Shaping a minibinder for an Orientia tsutsugamushi tetratricopeptide repeat protein

A helical surface that mixes oily side chains with charged and polar ones poses a chemical problem: a binder must exclude water from the former without burying the latter unpaired. Here that surface belongs to a tetratricopeptide repeat family protein from Orientia tsutsugamushi, possibly a single domain of it, and the binder is a two-helix protein of 69 residues. Every structure and outcome described here is computed rather than measured.

Target sequence: MKNMCKKLAIILSLILLNTPAIVAEQSIQQNPIQDRAILAKEYFNIGSSFLRLKKYHEAIENFDIAIKYDPSYASAYNSKGIALADLESH

Starting binder: MSPEGLERLREVFDAIRERALTQVVRTLKRYREAGESDRAILQAMKAYRERMAEFNQAADEILEELAAQ

Predicted structure:
């Protein structure tokens, strides 16, 4: 009973979230080079999520951002190629 | 629940994920264009990831519960 209410609240919170708010930066500082590497991976993950949803234009857009953060990101290039091939087939 | 009902619920969860992904990408684009730091953008992405992980767990549990009926 209470677990179902918690699950529904989690579902509702994602539906109602229009934008994530930028929260005050945490007290721990990060290396700018490390931050860019993490951002590249995160945009690759977003692009991969769009690819699984068959949203190929959106996937390519996010893989391109990943490549801008890390121009040597082989996986992002490969996945962009898959998305382009799938887009051409549809 | 019927296999057809479960499939429709999965489609609803997929639509919610797609909407959330689209909105966060738009927000992150606005932050980059406004000159927000890479650190601030990373923090927003981490917050989004945590919420998506909670959603995925809850969605999986709901589907499992209904499939057992």
């Amino acid at each position: 009973m209470k677990n179902m209410c918690k699950k529904l609240a989690i579902i509702l919170s994602l539906i109602l979230l229009n934008t994530p708010a930028i929260v005050a930066e945490q007290s721990i500082q990060q290396n700018p080079i490390q931050d860019r590497a993490i951002l590249a991976k995160e945009y690759f993950n977003i692009g991969s999520s769009f690819l699984r949803l068959k949203k190929y234009h959106e996937a390519i857009e996010n893989f391109d951002i990943a490549i801008k953060y890390d121009p040597s990101y082989a996986s992002a290039y490969n996945s962009k190629g898959i998305a382009l091939a799938d887009l051409e087939s549809h | 629940m019927s296999p057809e009902g479960l499939e429709r619920l999965r489609e609803v969860f997929d639509a919610i994920r797609e909407r959330a992904l689209t909105q966060v990408v738009r927000t992150l684009k606005r932050y980059r264009e406004a000159g927000e730091s890479d650190r601030a953008i990373l923090q927003a992405m981490k917050a989004y990831r945590e919420r998506m992980a909670e959603f995925n767990q809850a969605a999986d549990e709901i589907l499992e519960e209904l499939a057992a009926q």

Each candidate is made from the best design so far, called the parent, and compared with it. Target residues are always identified as such; all others belong to the binder.

What happens when the starting design receives D14S, Y31E and L42N? D14 rests against target L53, Y31 hydrogen-bonds to the backbone of target P20 and touches target I22, and L42 lies on target I38 and L39.

Result: The candidate is strongly disfavored by the calculation and cannot be placed reliably on the target. Trading two large packing side chains for polar ones may be responsible, but no single change can be blamed.

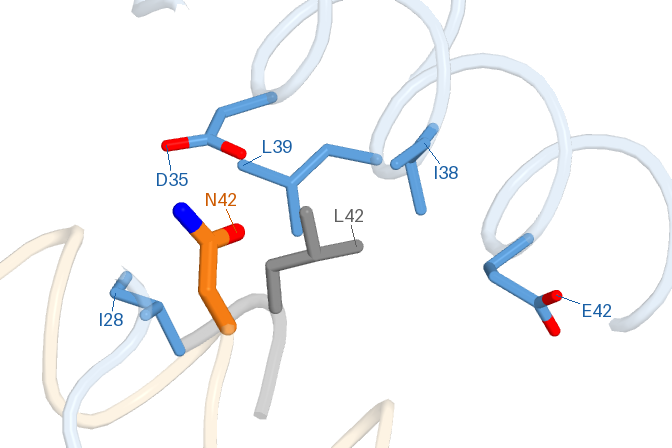
L42N near target D35, I38 and L39, with the old side chain gray, the new one orange and target residues blue. In every panel, a dashed line is a polar contact in that particular model; the discussion ignores those that don't recur across predictions.

How do L21A and T27L fare together? L21 sits against target S49 and F50, while T27, farther along the first helix, meets target T19.

Result: The pair is predicted to weaken binding greatly and is dropped. L27 still meets target T19, but A21 only grazes target F50. The likelier cause is that alanine is too short to cover the surface that leucine buries.

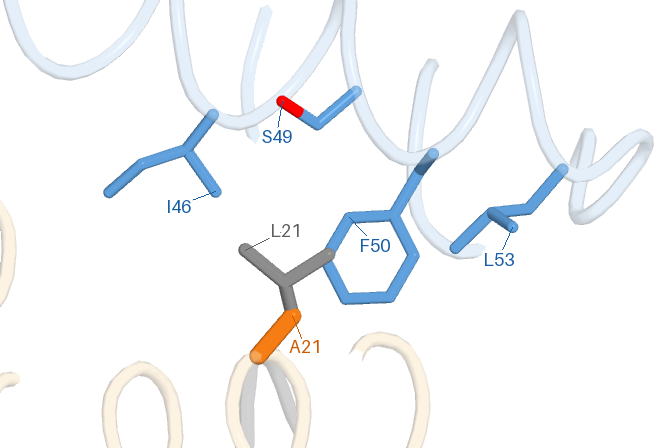
L21A beside target I46, S49, F50 and L53.

What about Q23K with R32V? Both are on the first helix, where Q23 brushes target L17 and R32 hydrogen-bonds to target Y43.

Result: The changes are predicted to be neutral, and the parent stays. K23 remains peripheral and V32 loses the hydrogen bond. New contacts elsewhere, including a salt bridge from K29 to target E61, may offset that loss.

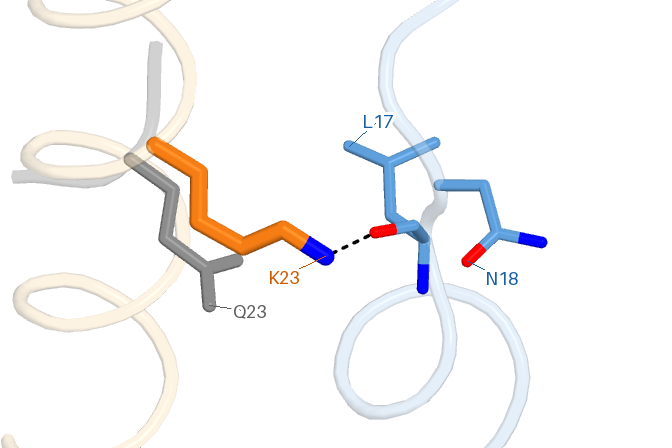
Q23K beside target L17 and N18.

What is the effect of L28M, R39T and F55Y? L28 contacts target Y43. On the second helix, R39 lies against target E25 and Q30, and F55 against target I11 and L14.

Result: The candidate is about level with the parent by the score and is not adopted. M28 hardly reaches target Y43, T39 keeps target Q30 and hydrogen-bonds to target D35, and Y55 retains both neighbors. Small gains and losses may cancel.

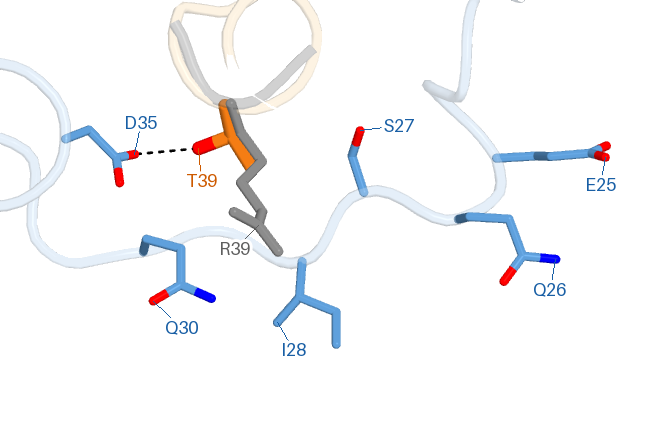
R39T near target E25, Q30 and D35.

How does the design respond to T27L, A40W and I41Y? T27 touches target T19. Early in the second helix, A40 rests on target I22, and I41 skims target L39 and Y43.

Result: This set is predicted to be highly deleterious, and no dependable bound arrangement emerges. Three larger side chains may crowd the interface, though there are no contacts to confirm it.

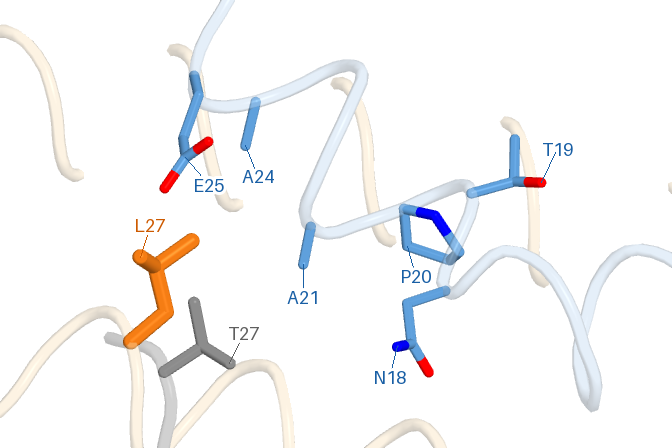
T27L near target N18, T19 and P20.

What do M45F and A58G do on the second helix? M45 lies against target E42 and Y43, and A58 against target K7 and I10.

Result: The candidate is superior by the score and becomes the parent. F45 keeps the methionine's partners and also reaches target L39 and I46, while L21 gains contact with target I46. G58 retains only a glancing contact with target K7. The phenyl ring probably drives the gain by filling a largely hydrophobic patch, although the two changes are not tested separately.

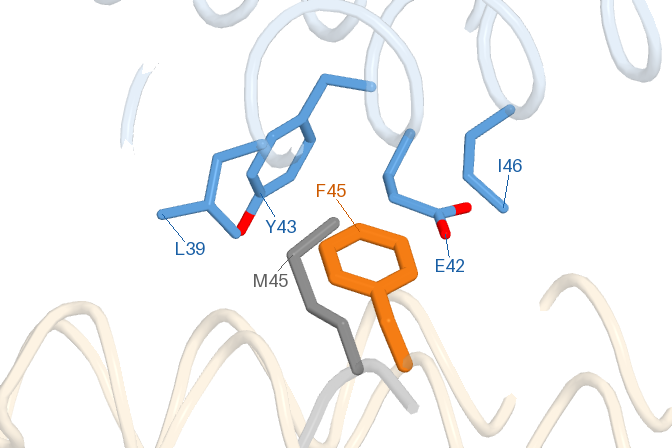
M45F among target L39, E42, Y43 and I46.

What follows from adding positive charges through I16K and L42R? In the new parent, I16 contacts target I11, and L42 contacts target I38 and L39.

Result: Binding is predicted to weaken, so neither change is kept. K16 has little contact with target I11 and L14. R42 forms a salt bridge with target D35 and keeps target I38, but leaves target L39. The lost nonpolar packing may outweigh the new charge pair in this setting.

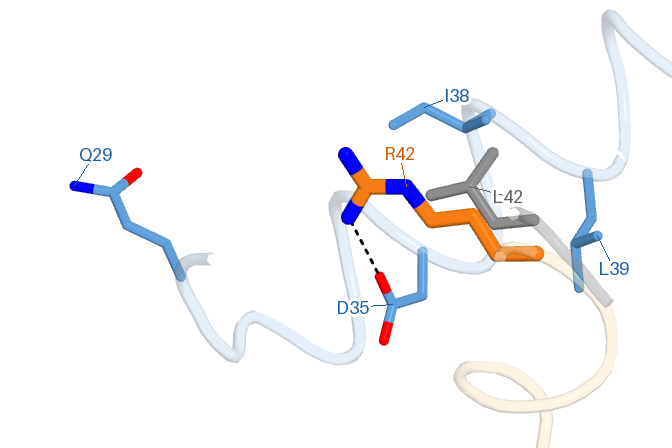
L42R near target D35, I38 and L39.

How do T22I, T27Q and E36A compare with the parent? T22 lightly touches target F50 and K55, T27 now just brushes target L17, and E36, in the loop between the helices, has no lasting target contact.

Result: The candidate is far inferior by the score. Its position on the target is too uncertain for contacts to explain why.

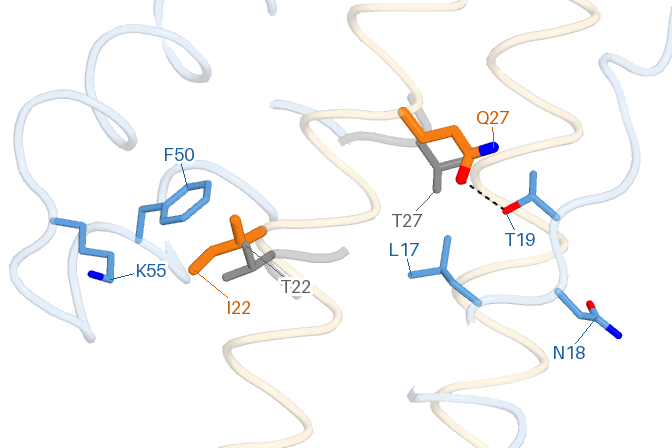
T27Q and T22I with target L17, T19, F50 and K55.

What if E36A is paired with L42R? Loop residue E36 has no regular partner on the target, whereas L42 covers target I38 and L39.

Result: This pairing is disfavored by the calculation, and the parent stands. A36 stays free of the target, and R42 again bridges to target D35 while giving up target L39. On this parent, the exchange does not appear to pay for itself.

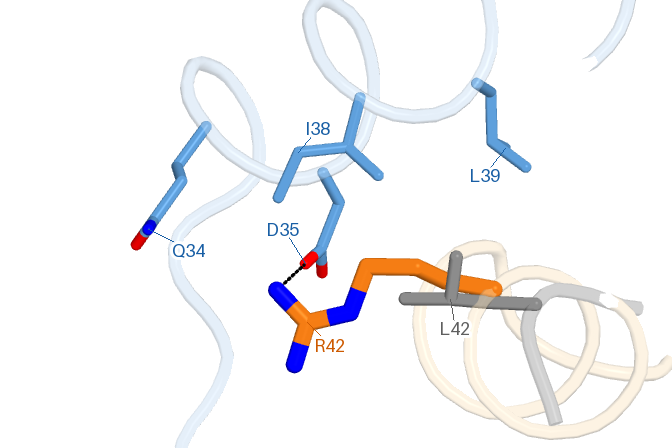
L42R beside target Q34, D35, I38 and L39.

What comes of combining T22I, V25S and E36A? T22 skims target F50 and K55, V25 leans on target F50, and E36 makes no consistent contact.

Result: The combination is predicted to be beneficial, and all three changes pass into the parent. Their own contacts are essentially unchanged, with S25 still against target F50, so they do not explain the gain. Contacts appear elsewhere, including I16 with target I15 and R39 with target Q30, which suggests a subtle resettling. The earlier candidate with T22I and E36A has T27Q in place of V25S, so the contrast between them traces to positions 25 and 27.

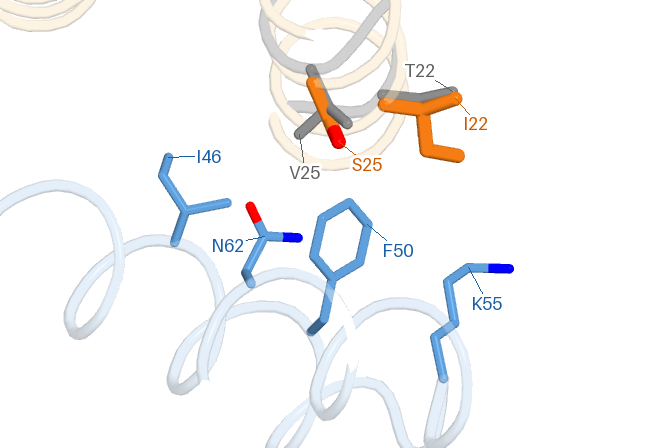
V25S and T22I near target I46, F50 and K55.

How does this parent take V24F, T27Q and L42R? V24 rests on target L17, T27 hydrogen-bonds to that residue's backbone, and L42 touches target D35, I38 and L39.

Result: The changes are predicted to strengthen binding and are carried forward together. F24 reaches target I46, Q27 lies against target P20, and R42 pairs with target D35 while touching target I38. T27Q and L42R both occur in disfavored candidates above, so the new ring, joining L21 and F45 around target I46, is a plausible source of the gain. The other two changes may also suit their new surroundings better.

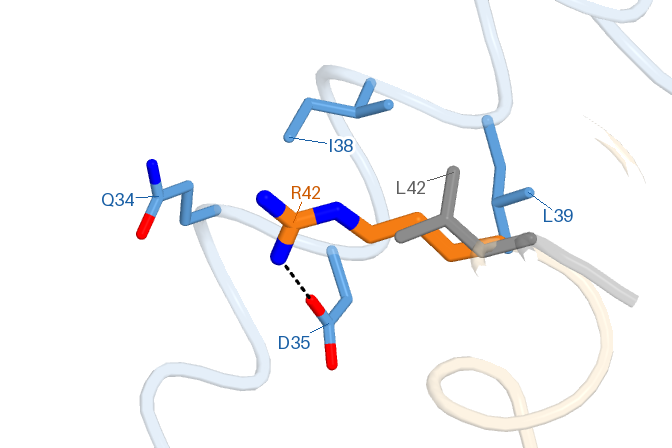
L42R with target D35, I38 and L39.

Where do F24H, S25A and F45M lead? F24 contacts target I46, S25 contacts target F50, and F45 spans target L39, E42, Y43 and I46.

Result: The calculation heavily disfavors this candidate. A25 still meets target F50, but H24 only grazes target I46, and both M45 and L21 lose their packing against it. Uncovering that isoleucine is the likely cost.

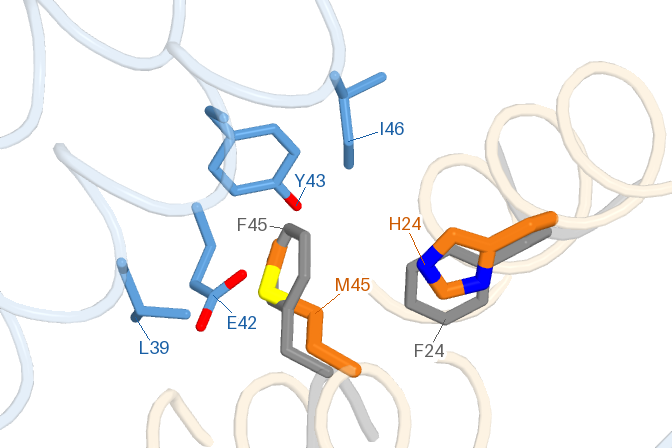
F45M and F24H around target L39, E42, Y43 and I46.

What happens with S25V and R42A? S25 sits against target F50, and R42 makes a salt bridge with target D35 while lying along target I38.

Result: The candidate is inferior by the score and is set aside. V25 keeps the contact with target F50, but A42 scarcely reaches target I38 and L39. Alanine offers neither arginine's charge nor leucine's bulk, which may explain the decline, though restoring valine could also contribute.

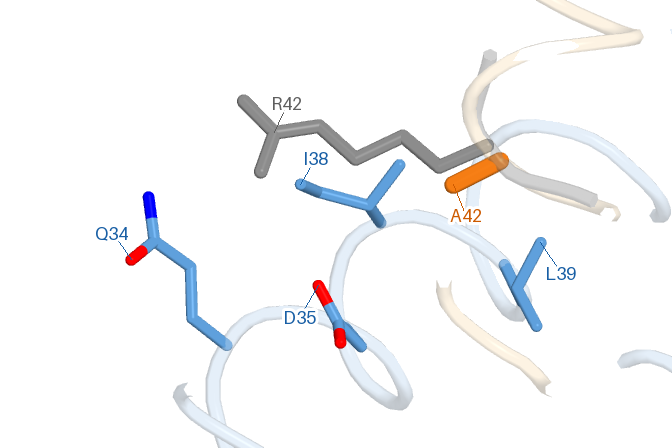
R42A near target D35, I38 and L39.

How do F24H and F45M behave alongside R32E? Both phenylalanines contact target I46, with F45 also on target L39, E42 and Y43. R32 hydrogen-bonds to target Y43 and touches target I65.

Result: A large weakening of binding is predicted. E32 forms hydrogen bonds with target Y43 and Y69 and a salt bridge with target K68, although D38 loses its hold on target Y69. Packing on target I46 again falls away at positions 21, 24 and 45, and the new polar contacts apparently cannot make up for it.

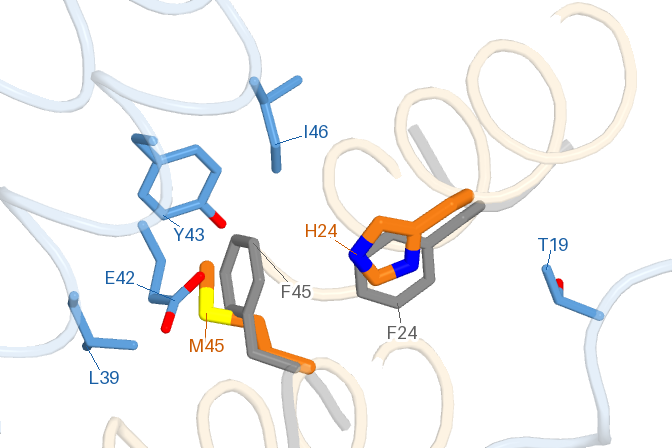
F45M and F24H near target L39, Y43 and I46.

What is the effect of F45W with I62M? F45 occupies the patch formed by target L39, E42, Y43 and I46, and I62, late in the second helix, touches target M4.

Result: The pair is predicted to be strongly deleterious. M62 keeps target M4 and adds target K7, but W45 loses target L39, and F24 comes away from target I46. Tryptophan may be too large to share this space with the neighboring ring, though its effect is not isolated.

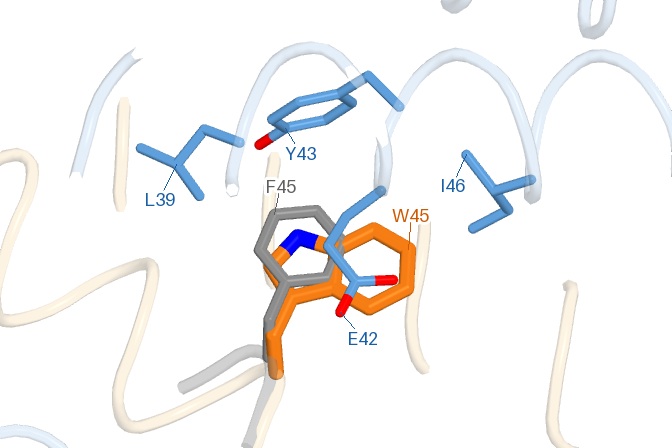
F45W among target L39, E42, Y43 and I46.

How do L21G, E65D and L66Y fare? L21 lies across target I46, S49 and F50. Near the binder's end, E65 has no persistent target contact and L66 brushes target M1.

Result: By the score, the candidate is greatly inferior. G21 keeps only a faint contact with target F50, and neither D65 nor Y66 engages the target. Glycine is the probable cause, since it removes the leucine's packing and tends to destabilize helices.

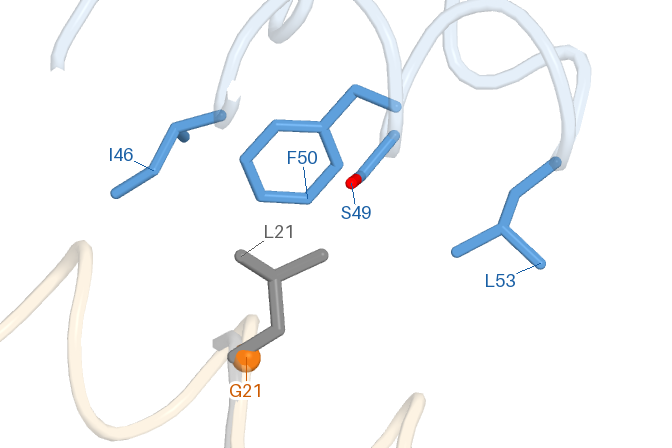
L21G beside target I46, S49, F50 and L53.

What do R19M and L28W do on the first helix? R19 has no stable target partner in this parent, while L28 rests against target Y43.

Result: They are sharply disfavored by the calculation, and the parent is retained. M19 remains unengaged, W28 makes little contact with target Y43, and R39 loses a salt bridge to target D35. Methionine at position 28 also loosens that contact in a neutral candidate, so tryptophan's bulk or the loss of R19 may matter more than the contact itself.

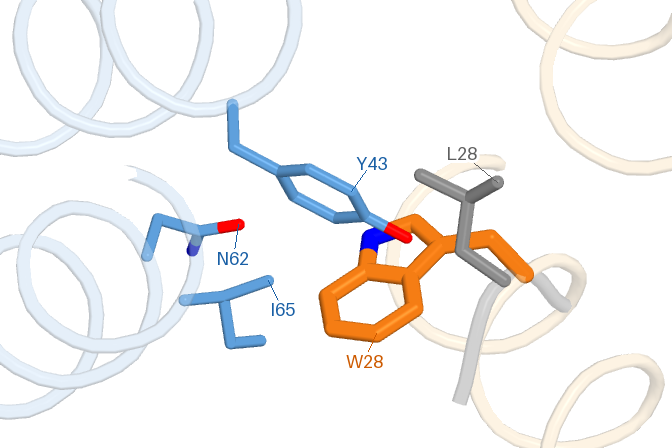
L28W near target Y43, N62 and I65.

The best design overall carries T22I, V24F, V25S, T27Q, E36A, L42R, M45F and A58G. It is far superior to the starting design by the score, and its interface is predicted with confidence.

Final binder: MSPEGLERLREVFDAIRERALIQFSRQLKRYREAGASDRAIRQAFKAYRERMAEFNQGADEILEELAAQ

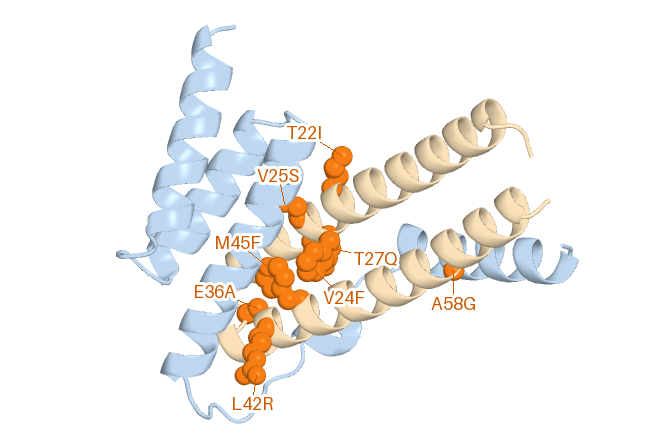
The final complex, with the target pale blue, the binder pale orange and side chains that differ from the start as orange spheres.

What, then, does this target want from a binder? The predictions favor a fitted hydrophobic cluster around target I46: leucine at 21, also covering target S49 and F50, phenylalanine at 24, and phenylalanine at 45, also covering target L39, E42 and Y43. L28 and I41 extend the packing over target Y43, and a small serine at 25 sits against target F50.

Around that cluster, the favored design pairs charges: E18 with target K55, D38 with target R36, R39 and R42 with target D35, and R49 with target E42. Arginine at 42 is favored only in combination with other changes, so a new salt bridge is no guarantee of improvement.

The predictions argue against alanine or glycine at 21, histidine at 24 together with methionine at 45, alanine or asparagine at 42, leucine at 27, and tryptophan at 28, 40 or 45. Each warning comes from candidates with several changes, and the most consistent lesson is to keep target I46 covered by nonpolar side chains of fitting size.